The target was a segment of phosphopantetheine adenylyltransferase from Gammaproteobacteria, an enzyme of coenzyme A biosynthesis.

Target sequence: MSTKAIYPGTFDPITNGHIDIVTRAASMFDKVVLAIAASPSKKPMFSLDERIALAEQATAHLVNVEVIGFQ

The binder was an antibody Fv, numbered here sequentially along each chain.

Starting sequences: VH: EVQLVQSGAEVKKPGASVKVSCKASGYTSDDDLMHWVRQAPGQGLEWIGGILFQIGSEVYRRKFQGRVTMTADTSTSTVYMELSSLRSEDTAVYYCARHDLFLYTYVWGQGTLVTVSS VL: DVQVTQSPSSLSASVGDRVTITCRSSQSMSDDEEPNAMSWYLHKPGKAPQLLIYEIKTRASGVPDRFSGSGSGTDFTLTISSLQPEDFATYYCMQLYVTIITFGQGTKVEIK

Backbone model:
Amino acid sequence: MSTKAIYPGTFDPITNGHIDIVTRAASMFDKVVLAIAASPSKKPMFSLDERIALAEQATAHLVNVEVIGFQ
Amino acid sequence: EVQLVQSGAEVKKPGASVKVSCKASGYTSDDDLMHWVRQAPGQGLEWIGGILFQIGSEVYRRKFQGRVTMTADTSTSTVYMELSSLRSEDTAVYYCARHDLFLYTYVWGQGTLVTVSS
Amino acid sequence: DVQVTQSPSSLSASVGDRVTITCRSSQSMSDDEEPNAMSWYLHKPGKAPQLLIYEIKTRASGVPDRFSGSGSGTDFTLTISSLQPEDFATYYCMQLYVTIITFGQGTKVEIK
């Protein structure tokens, strides 16, 4: 992989602003990892699994974007 | 309170490699982006790359792609940066820095002087 | 690649002066979503860089009120409202864009 970017955050949930950023990154890098933090101290509105699912749906059209969760 | 403690100064010859360590002590910070920044004499700050500590996923500035490797050891809360094929231009102070994604704080290591001379 | 252009490269000022430093980015930063934001650092020889402002305008803990940040889109400003002797340093803006970090070239502030 010649270039990669990581977009970490809470994404509670992913917004149109986030999607704009990841879309631009996907055009600039060979791979983009959208890394969703569990973030229990921020008391997110959606569970980690829900935030992952929403982000996967929102970025499904981007073939070089991978959504992962982390603790 | 998190502190980042880096390994000691290094003197290397051109063509060699150097590996600098950065250990987090005190409060654990397992969910942060850890990155490396250097400053050569008389120059500005230059980002080298970063690693998302918890998953060991790394990103490098294009200039360093192919010469730098970053790794993380979560069991010791330590990240490493290895820079190969050293040149005199690589003489710099190398800093590790941690960006806490949830508190929006940056903590910096004390710096590691790497001198590349023949 | 994200490019950040900082100006001026150096300036001389007296204690009490208002100092303004600007950065222009090739990528828009009007998004308020973490972690994509412009930050400002102070750096003195022999010391680690010190965070002054993050997310365009938020002062880091312990940073005096005389430091403020502003801007939107591609244009960002650090202002020191009343320069103090301890503010003699080199200042850097830093853009974080999807984990890519780009520093401005730096502004050396010299006190006359």
């Amino acid at each position: 992989m010649s270039t990669k970017a990581i977009y970490p955050g809470t994404f509670d949930p992913i917004t149109n602003g986030h999607i704009d950023i990841v879309t631009r990154a996907a055009s600039m890098f060979d791979k983009v990892v959208l890394a969703i933090a569990a973030s229990p101290s921020k008391k997110p509105m959606f569970s980690l699994d829900e935030r992952i699912a929403l982000a996967e749906q929102a970025t499904a059209h981007l073939v070089n974007v991978e959504v992962i969760g982390f603790q | 309170e998190v502190q980042l403690v880096q390994s000691g100064a290094e003197v290397k010859k051109p063509g060699a490699s150097v590996k600098v360590s950065c250990k987090a002590s005190g409060y654990t910070s397992d969910d942060d982006l850890m990155h490396w920044v250097r400053q050569a004499p008389g120059q500005g700050l230059e980002w080298i790359g970063g690693i998302l500590f918890q998953i060991g996923s790394e990103v490098y500035r294009r200039k360093f792609q192919g010469r730098v490797t970053m790794t993380a050891d979560t069991s010791t809360s330590t990240v490493y940066m290895e820079l190969s094929s050293l040149r005199s231009e690589d003489t710099a102070v190398y800093y590790c820095a941690r960006h806490d994604l949830f508190l929006y704080t940056y903590v910096w290591g004390q710096g590691t002087l790497v001198t590349v001379s023949s | 690649d994200v490019q950040v252009t900082q100006s001026p490269s150096s300036l001389s000022a007296s204690v009490g002066d208002r100092v303004t430093i600007t950065c222009r980015s090739s990528q828009s930063m009007s998004d308020d979503e973490e972690p994509n934001a412009m930050s400002w650092y102070l750096h003195k020889p022999g010391k680690a860089p010190q965070l002054l402002i993050y997310e365009i305008k938020t002062r880091a803990s312990g940073v005096p009120d005389r430091f403020s940040g502003s801007g939107s889109g591609t244009d960002f400003t650090l202002t020191i409202s009343s320069l103090q002797p301890e503010d003699f340093a080199t200042y850097y803006c830093m853009q974080l864009y999807v984990t890519i970090i780009t520093f401005g070239q730096g502004t050396k502030v010299e006190i006359k």

The site on the target included a strand from T3 to P8, a helical face from H18 to M28 with F29 just beyond it, the stretch from A37 to K42, and the end of the segment around F70. All structures and effects on binding were computed rather than measured, and they may be mistaken. Each mutant was made from and compared with the reference, the best design up to that point.

## Heavy-chain 101, light-chain 97 and 99

Heavy-chain L to E at position 101, with light-chain Y to F at position 97 and T to V at position 99, was computed to be neutral and was not kept. Heavy-chain E101 traded packing on target P8 for a salt bridge to K42. Light-chain F97 lay against target R24 and M28 instead of I21, and light-chain V99 still touched target I6 and P8 but lost the hydrogen bonds to I6. Gains and losses may have cancelled.

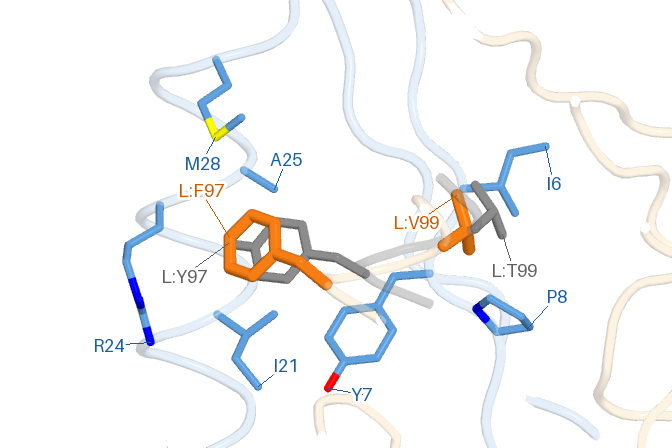
Light-chain Y to F at position 97 and T to V at position 99, with old side chains gray, new ones orange and target residues, including I6, P8, R24 and M28, blue. Throughout, dashed lines are the polar contacts of just the one model drawn; the discussion ignores those that don't recur across predictions.

## Light-chain 33

Light-chain E to N at position 33 made no appreciable computed difference, so the start remained the reference. The glutamate had only grazed target Y7, T15 and H18. The asparagine rested on target I21, but light-chain P35 lost its contact with target P8.

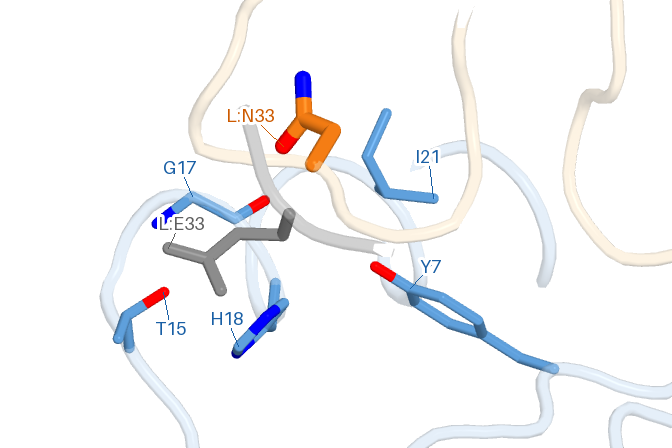
Light-chain E to N at position 33, with target Y7, T15, H18 and I21.

## Heavy-chain 57 and 58

Two heavy-chain replacements, S to T at position 57 and E to A at position 58, were together computed to be neutral and were set aside. Both old residues had hydrogen-bonded to target K4, the glutamate through its backbone. The threonine instead packed against target K4 and I6, while the alanine had no lasting contact.

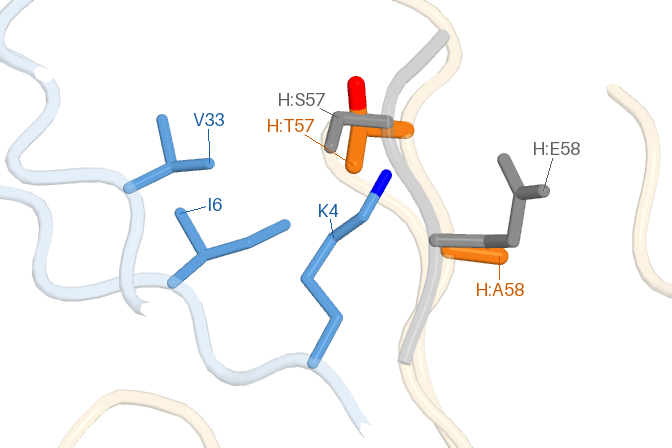
Heavy-chain S to T at position 57 and E to A at position 58, with target K4, I6 and V33.

## Light-chain 35

Light-chain P to G at position 35 was computed to be strongly favorable, and this mutant became the reference. The proline had sat against target Y7 and P8, whereas the glycine hardly reached Y7. New contacts appeared elsewhere: heavy-chain I55 with target F70, light-chain V2 with target M28, and a hydrogen bond from the light-chain S28 backbone to target R24. Proline restricts the backbone and glycine frees it, so the first light-chain loop may have settled into a better fit.

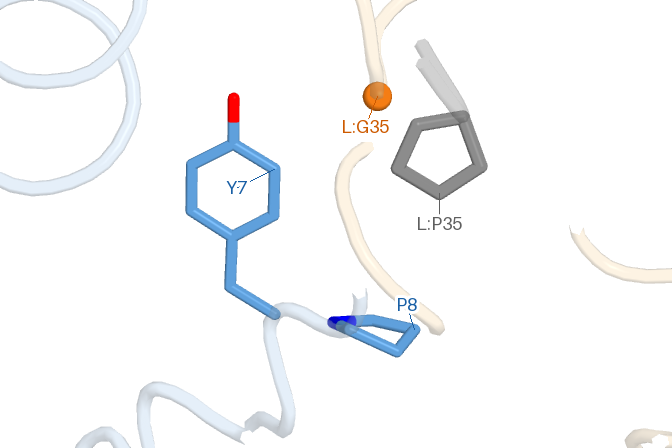
Light-chain P to G at position 35, with target Y7 and P8.

## Heavy-chain 57 and light-chain 99

Pairing heavy-chain S to D at position 57 with light-chain T to S at position 99 was computed to be favorable, and both were carried forward. The aspartate turned a hydrogen bond with target K4 into a salt bridge and also touched I6. The serine gave up contact with target P8 but preserved both hydrogen bonds to the I6 backbone. Charge pairing with the lysine was a plausible source of the gain, although the two replacements were not tested separately.

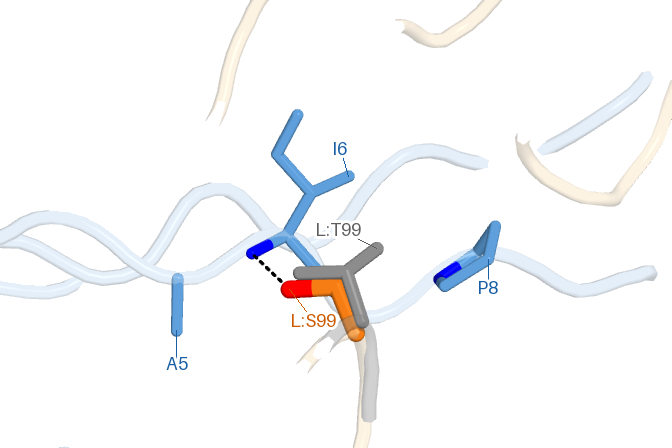
Light-chain T to S at position 99, with target A5, I6 and P8.

## Light-chain 36

Light-chain N to K at position 36 was computed to be unfavorable and was dropped. Both side chains packed against target I21, but with lysine, light-chain S28 and Y97 lost contacts with target R24, and light-chain E34 lost its packing on target H18. A long, positive side chain near the target arginine may have unsettled the fit along the helix.

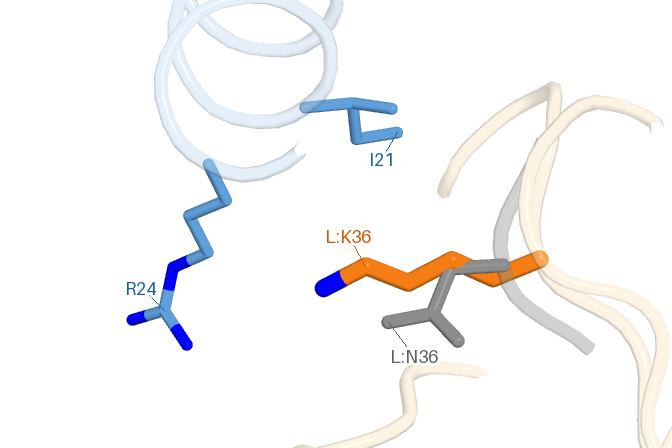
Light-chain N to K at position 36, with target I21 and R24.

## Heavy-chain 33 and 58, light-chain 97

This mutant combined heavy-chain L to F at position 33 and E to A at position 58 with light-chain Y to F at position 97. It was computed to be favorable and became the reference. Heavy-chain F33 lay on target I6, where the leucine had touched P8, and heavy-chain A58 retained the backbone hydrogen bond to target K4. Light-chain F97 lost a hydrogen bond to the target I21 backbone yet still covered I21, R24, A25 and M28, suggesting that the ring mattered more than the hydroxyl. No single replacement could be credited, and two had already appeared in neutral mutants.

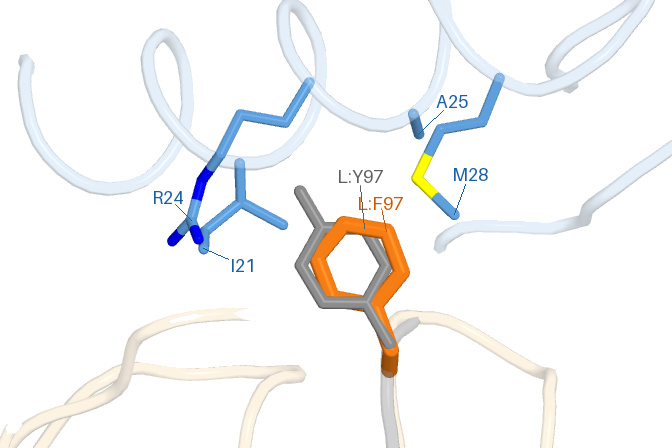
Light-chain Y to F at position 97, with target I21, R24, A25 and M28.

## Light-chain 27

The computed effect of light-chain Q to Y at position 27 was unfavorable, so glutamine stayed. Both residues hydrogen-bonded to target R24, and the tyrosine also packed against it. These contacts did not explain the decline.

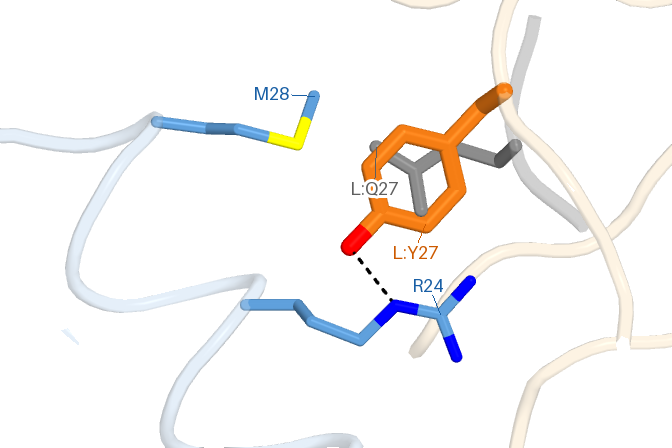
Light-chain Q to Y at position 27, with target R24 and M28.

## Heavy-chain 54 and 57

Heavy-chain Q to A at position 54 and D to S at position 57 were jointly computed to be neutral, leaving the reference unchanged. Alanine touched target F70 as glutamine had, and the salt bridge to target K4 reverted to a hydrogen bond. Either that bridge was worth little here or the alanine offset its loss, which cautioned against crediting the earlier gain to aspartate alone.

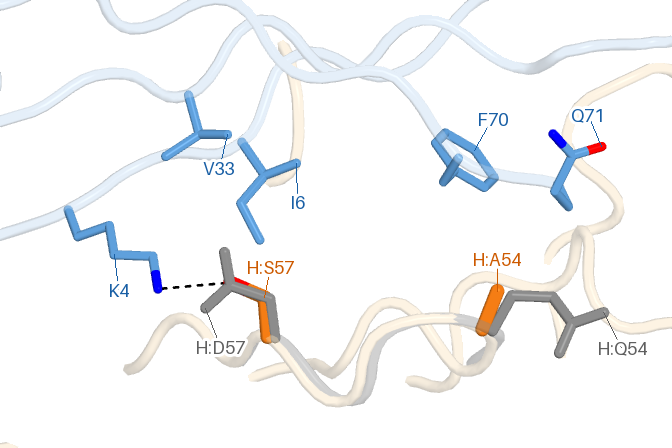
Heavy-chain Q to A at position 54 and D to S at position 57, with target K4, I6 and F70.

## Heavy-chain 102 and light-chain 36

Heavy-chain F to E at position 102 with light-chain N to E at position 36 was computed to be about level with the reference, and neither was kept. Heavy-chain E102 maintained packing on target K42 and added a hydrogen bond to S41. Light-chain E36 stayed on target I21 and formed a salt bridge with R24, close to the negative charge of D20. Light-chain E33 lost those same two charge interactions, so one glutamate seemed simply to stand in for another.

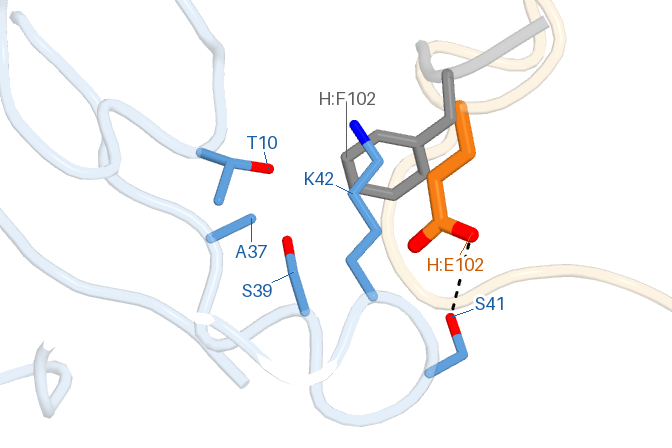
Heavy-chain F to E at position 102, with target S39, S41 and K42.

## Light-chain 100

Light-chain I to Y at position 100 was computed to be neutral, and isoleucine was retained. The tyrosine preserved the contact with target F29, reached K4 and A5, and hydrogen-bonded to the K4 backbone. The extra contacts brought no predicted advantage.

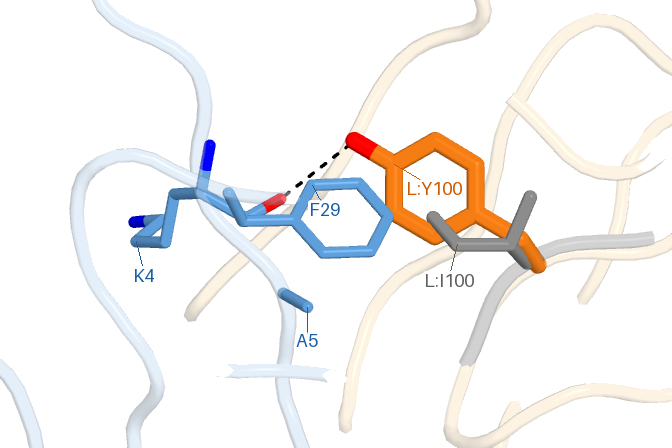
Light-chain I to Y at position 100, with target K4, A5 and F29.

## Heavy-chain 30

With heavy-chain D to T at position 30, the computed outcome was essentially unchanged and the reference stood. The aspartate had only brushed target Q71, and the threonine was similarly marginal to F70 and Q71, consistent with a position on the rim of the interface.

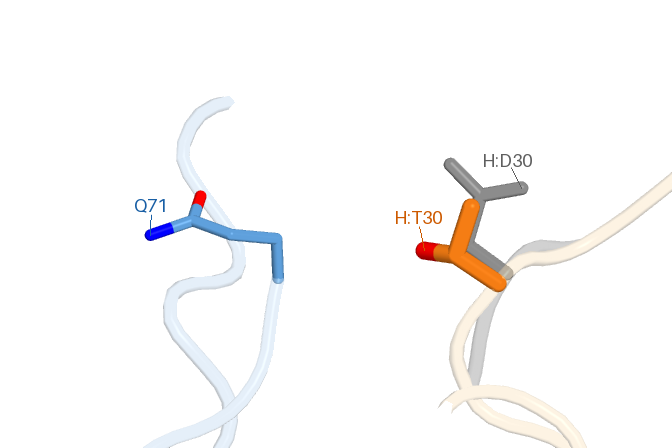
Heavy-chain D to T at position 30, with target Q71.

## Light-chain 36 and 99

In the light chain, N to W at position 36 and S to I at position 99 were together computed to be strongly unfavorable and were discarded. The tryptophan lost the asparagine's contact with target I21 and found no stable substitute. The isoleucine packed on target I6 and P8 but made neither hydrogen bond to the I6 backbone. Either could have been responsible, though valine at light-chain 99 had lost the same bonds in a neutral mutant, so poor accommodation of the tryptophan may have contributed.

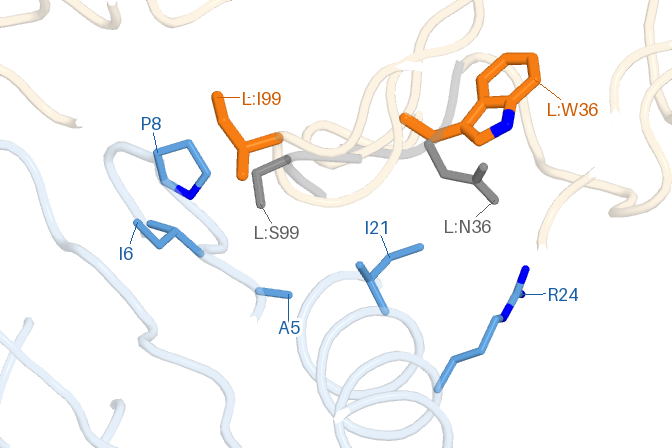
Light-chain N to W at position 36 and S to I at position 99, with target I6, P8, I21 and R24.

## Heavy-chain 31 and 52

Heavy-chain D to Y at position 31 plus L to K at position 52 was computed to be unfavorable and was not adopted. Where the aspartate had made only glancing contacts, the tyrosine met target A37 and hydrogen-bonded to S39. The lysine kept the leucine's contact with target F70 and added P8, while heavy-chain A58 lost its backbone bond to target K4. That loss, or placing a charge among nonpolar residues, may have outweighed the additions.

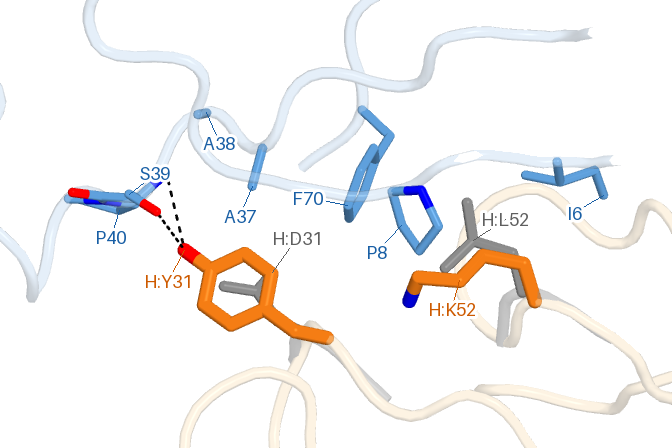
Heavy-chain D to Y at position 31 and L to K at position 52, with target P8, A37, S39 and F70.

## Heavy-chain 59

Heavy-chain V to D at position 59 was computed to be neither favorable nor unfavorable, so valine remained. Both lay along target K4, A5 and I6, and the aspartate added a salt bridge to K4 and a hydrogen bond to the I6 backbone. The cost of stripping water from the carboxylate may have balanced these bonds.

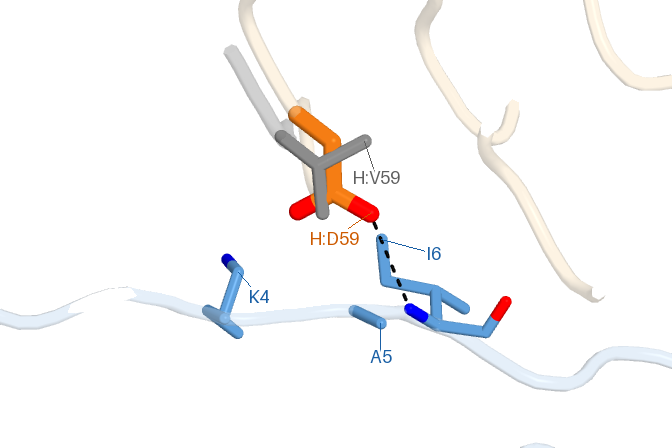
Heavy-chain V to D at position 59, with target K4, A5 and I6.

## What the predictions favored

The best design overall carried heavy-chain F33, D57 and A58 and light-chain G35, F97 and S99. Relative to the start, this set was computed to be strongly favorable, and the interface was predicted with confidence.

Final sequences: VH: EVQLVQSGAEVKKPGASVKVSCKASGYTSDDDFMHWVRQAPGQGLEWIGGILFQIGDAVYRRKFQGRVTMTADTSTSTVYMELSSLRSEDTAVYYCARHDLFLYTYVWGQGTLVTVSS VL: DVQVTQSPSSLSASVGDRVTITCRSSQSMSDDEEGNAMSWYLHKPGKAPQLLIYEIKTRASGVPDRFSGSGSGTDFTLTISSLQPEDFATYYCMQLFVSIITFGQGTKVEIK

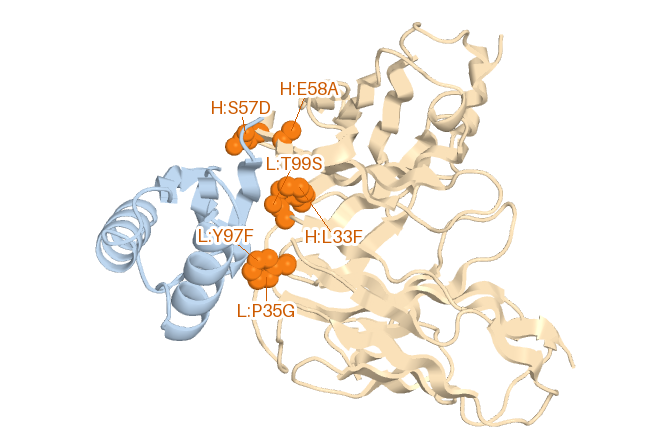
The whole final complex, with the target pale blue, the binder pale orange and side chains that differ from the start as orange spheres.

Along the target strand, the predictions favored backbone hydrogen bonds surrounded by packing. A small hydroxyl residue at light-chain 99 bonded to target I6, flanked by heavy-chain F33 and V59, while light-chain V98 and heavy-chain L101 covered target Y7 and P8. Target K4 was held by the backbone of heavy-chain 58 and by a short polar side chain at heavy-chain 57, not necessarily a charged one.

On the target helix, the favored design placed an aromatic ring at light-chain 97 across I21 to M28, with light-chain N36 on target I21 and light-chain Q27 and E33 on target R24. Nonpolar side chains completed the interface: light-chain I100 on target F29, heavy-chain L52 and I55 on target F70, and heavy-chain F102 on target K42. The clearest single preference was for glycine over proline at light-chain 35.

The predictions argued against lysine at light-chain 36 and tyrosine at light-chain 27. They also disfavored light-chain W36 with I99, and heavy-chain Y31 with K52, each tested only as a pair. Adding contacts or salt bridges did not reliably improve predicted binding.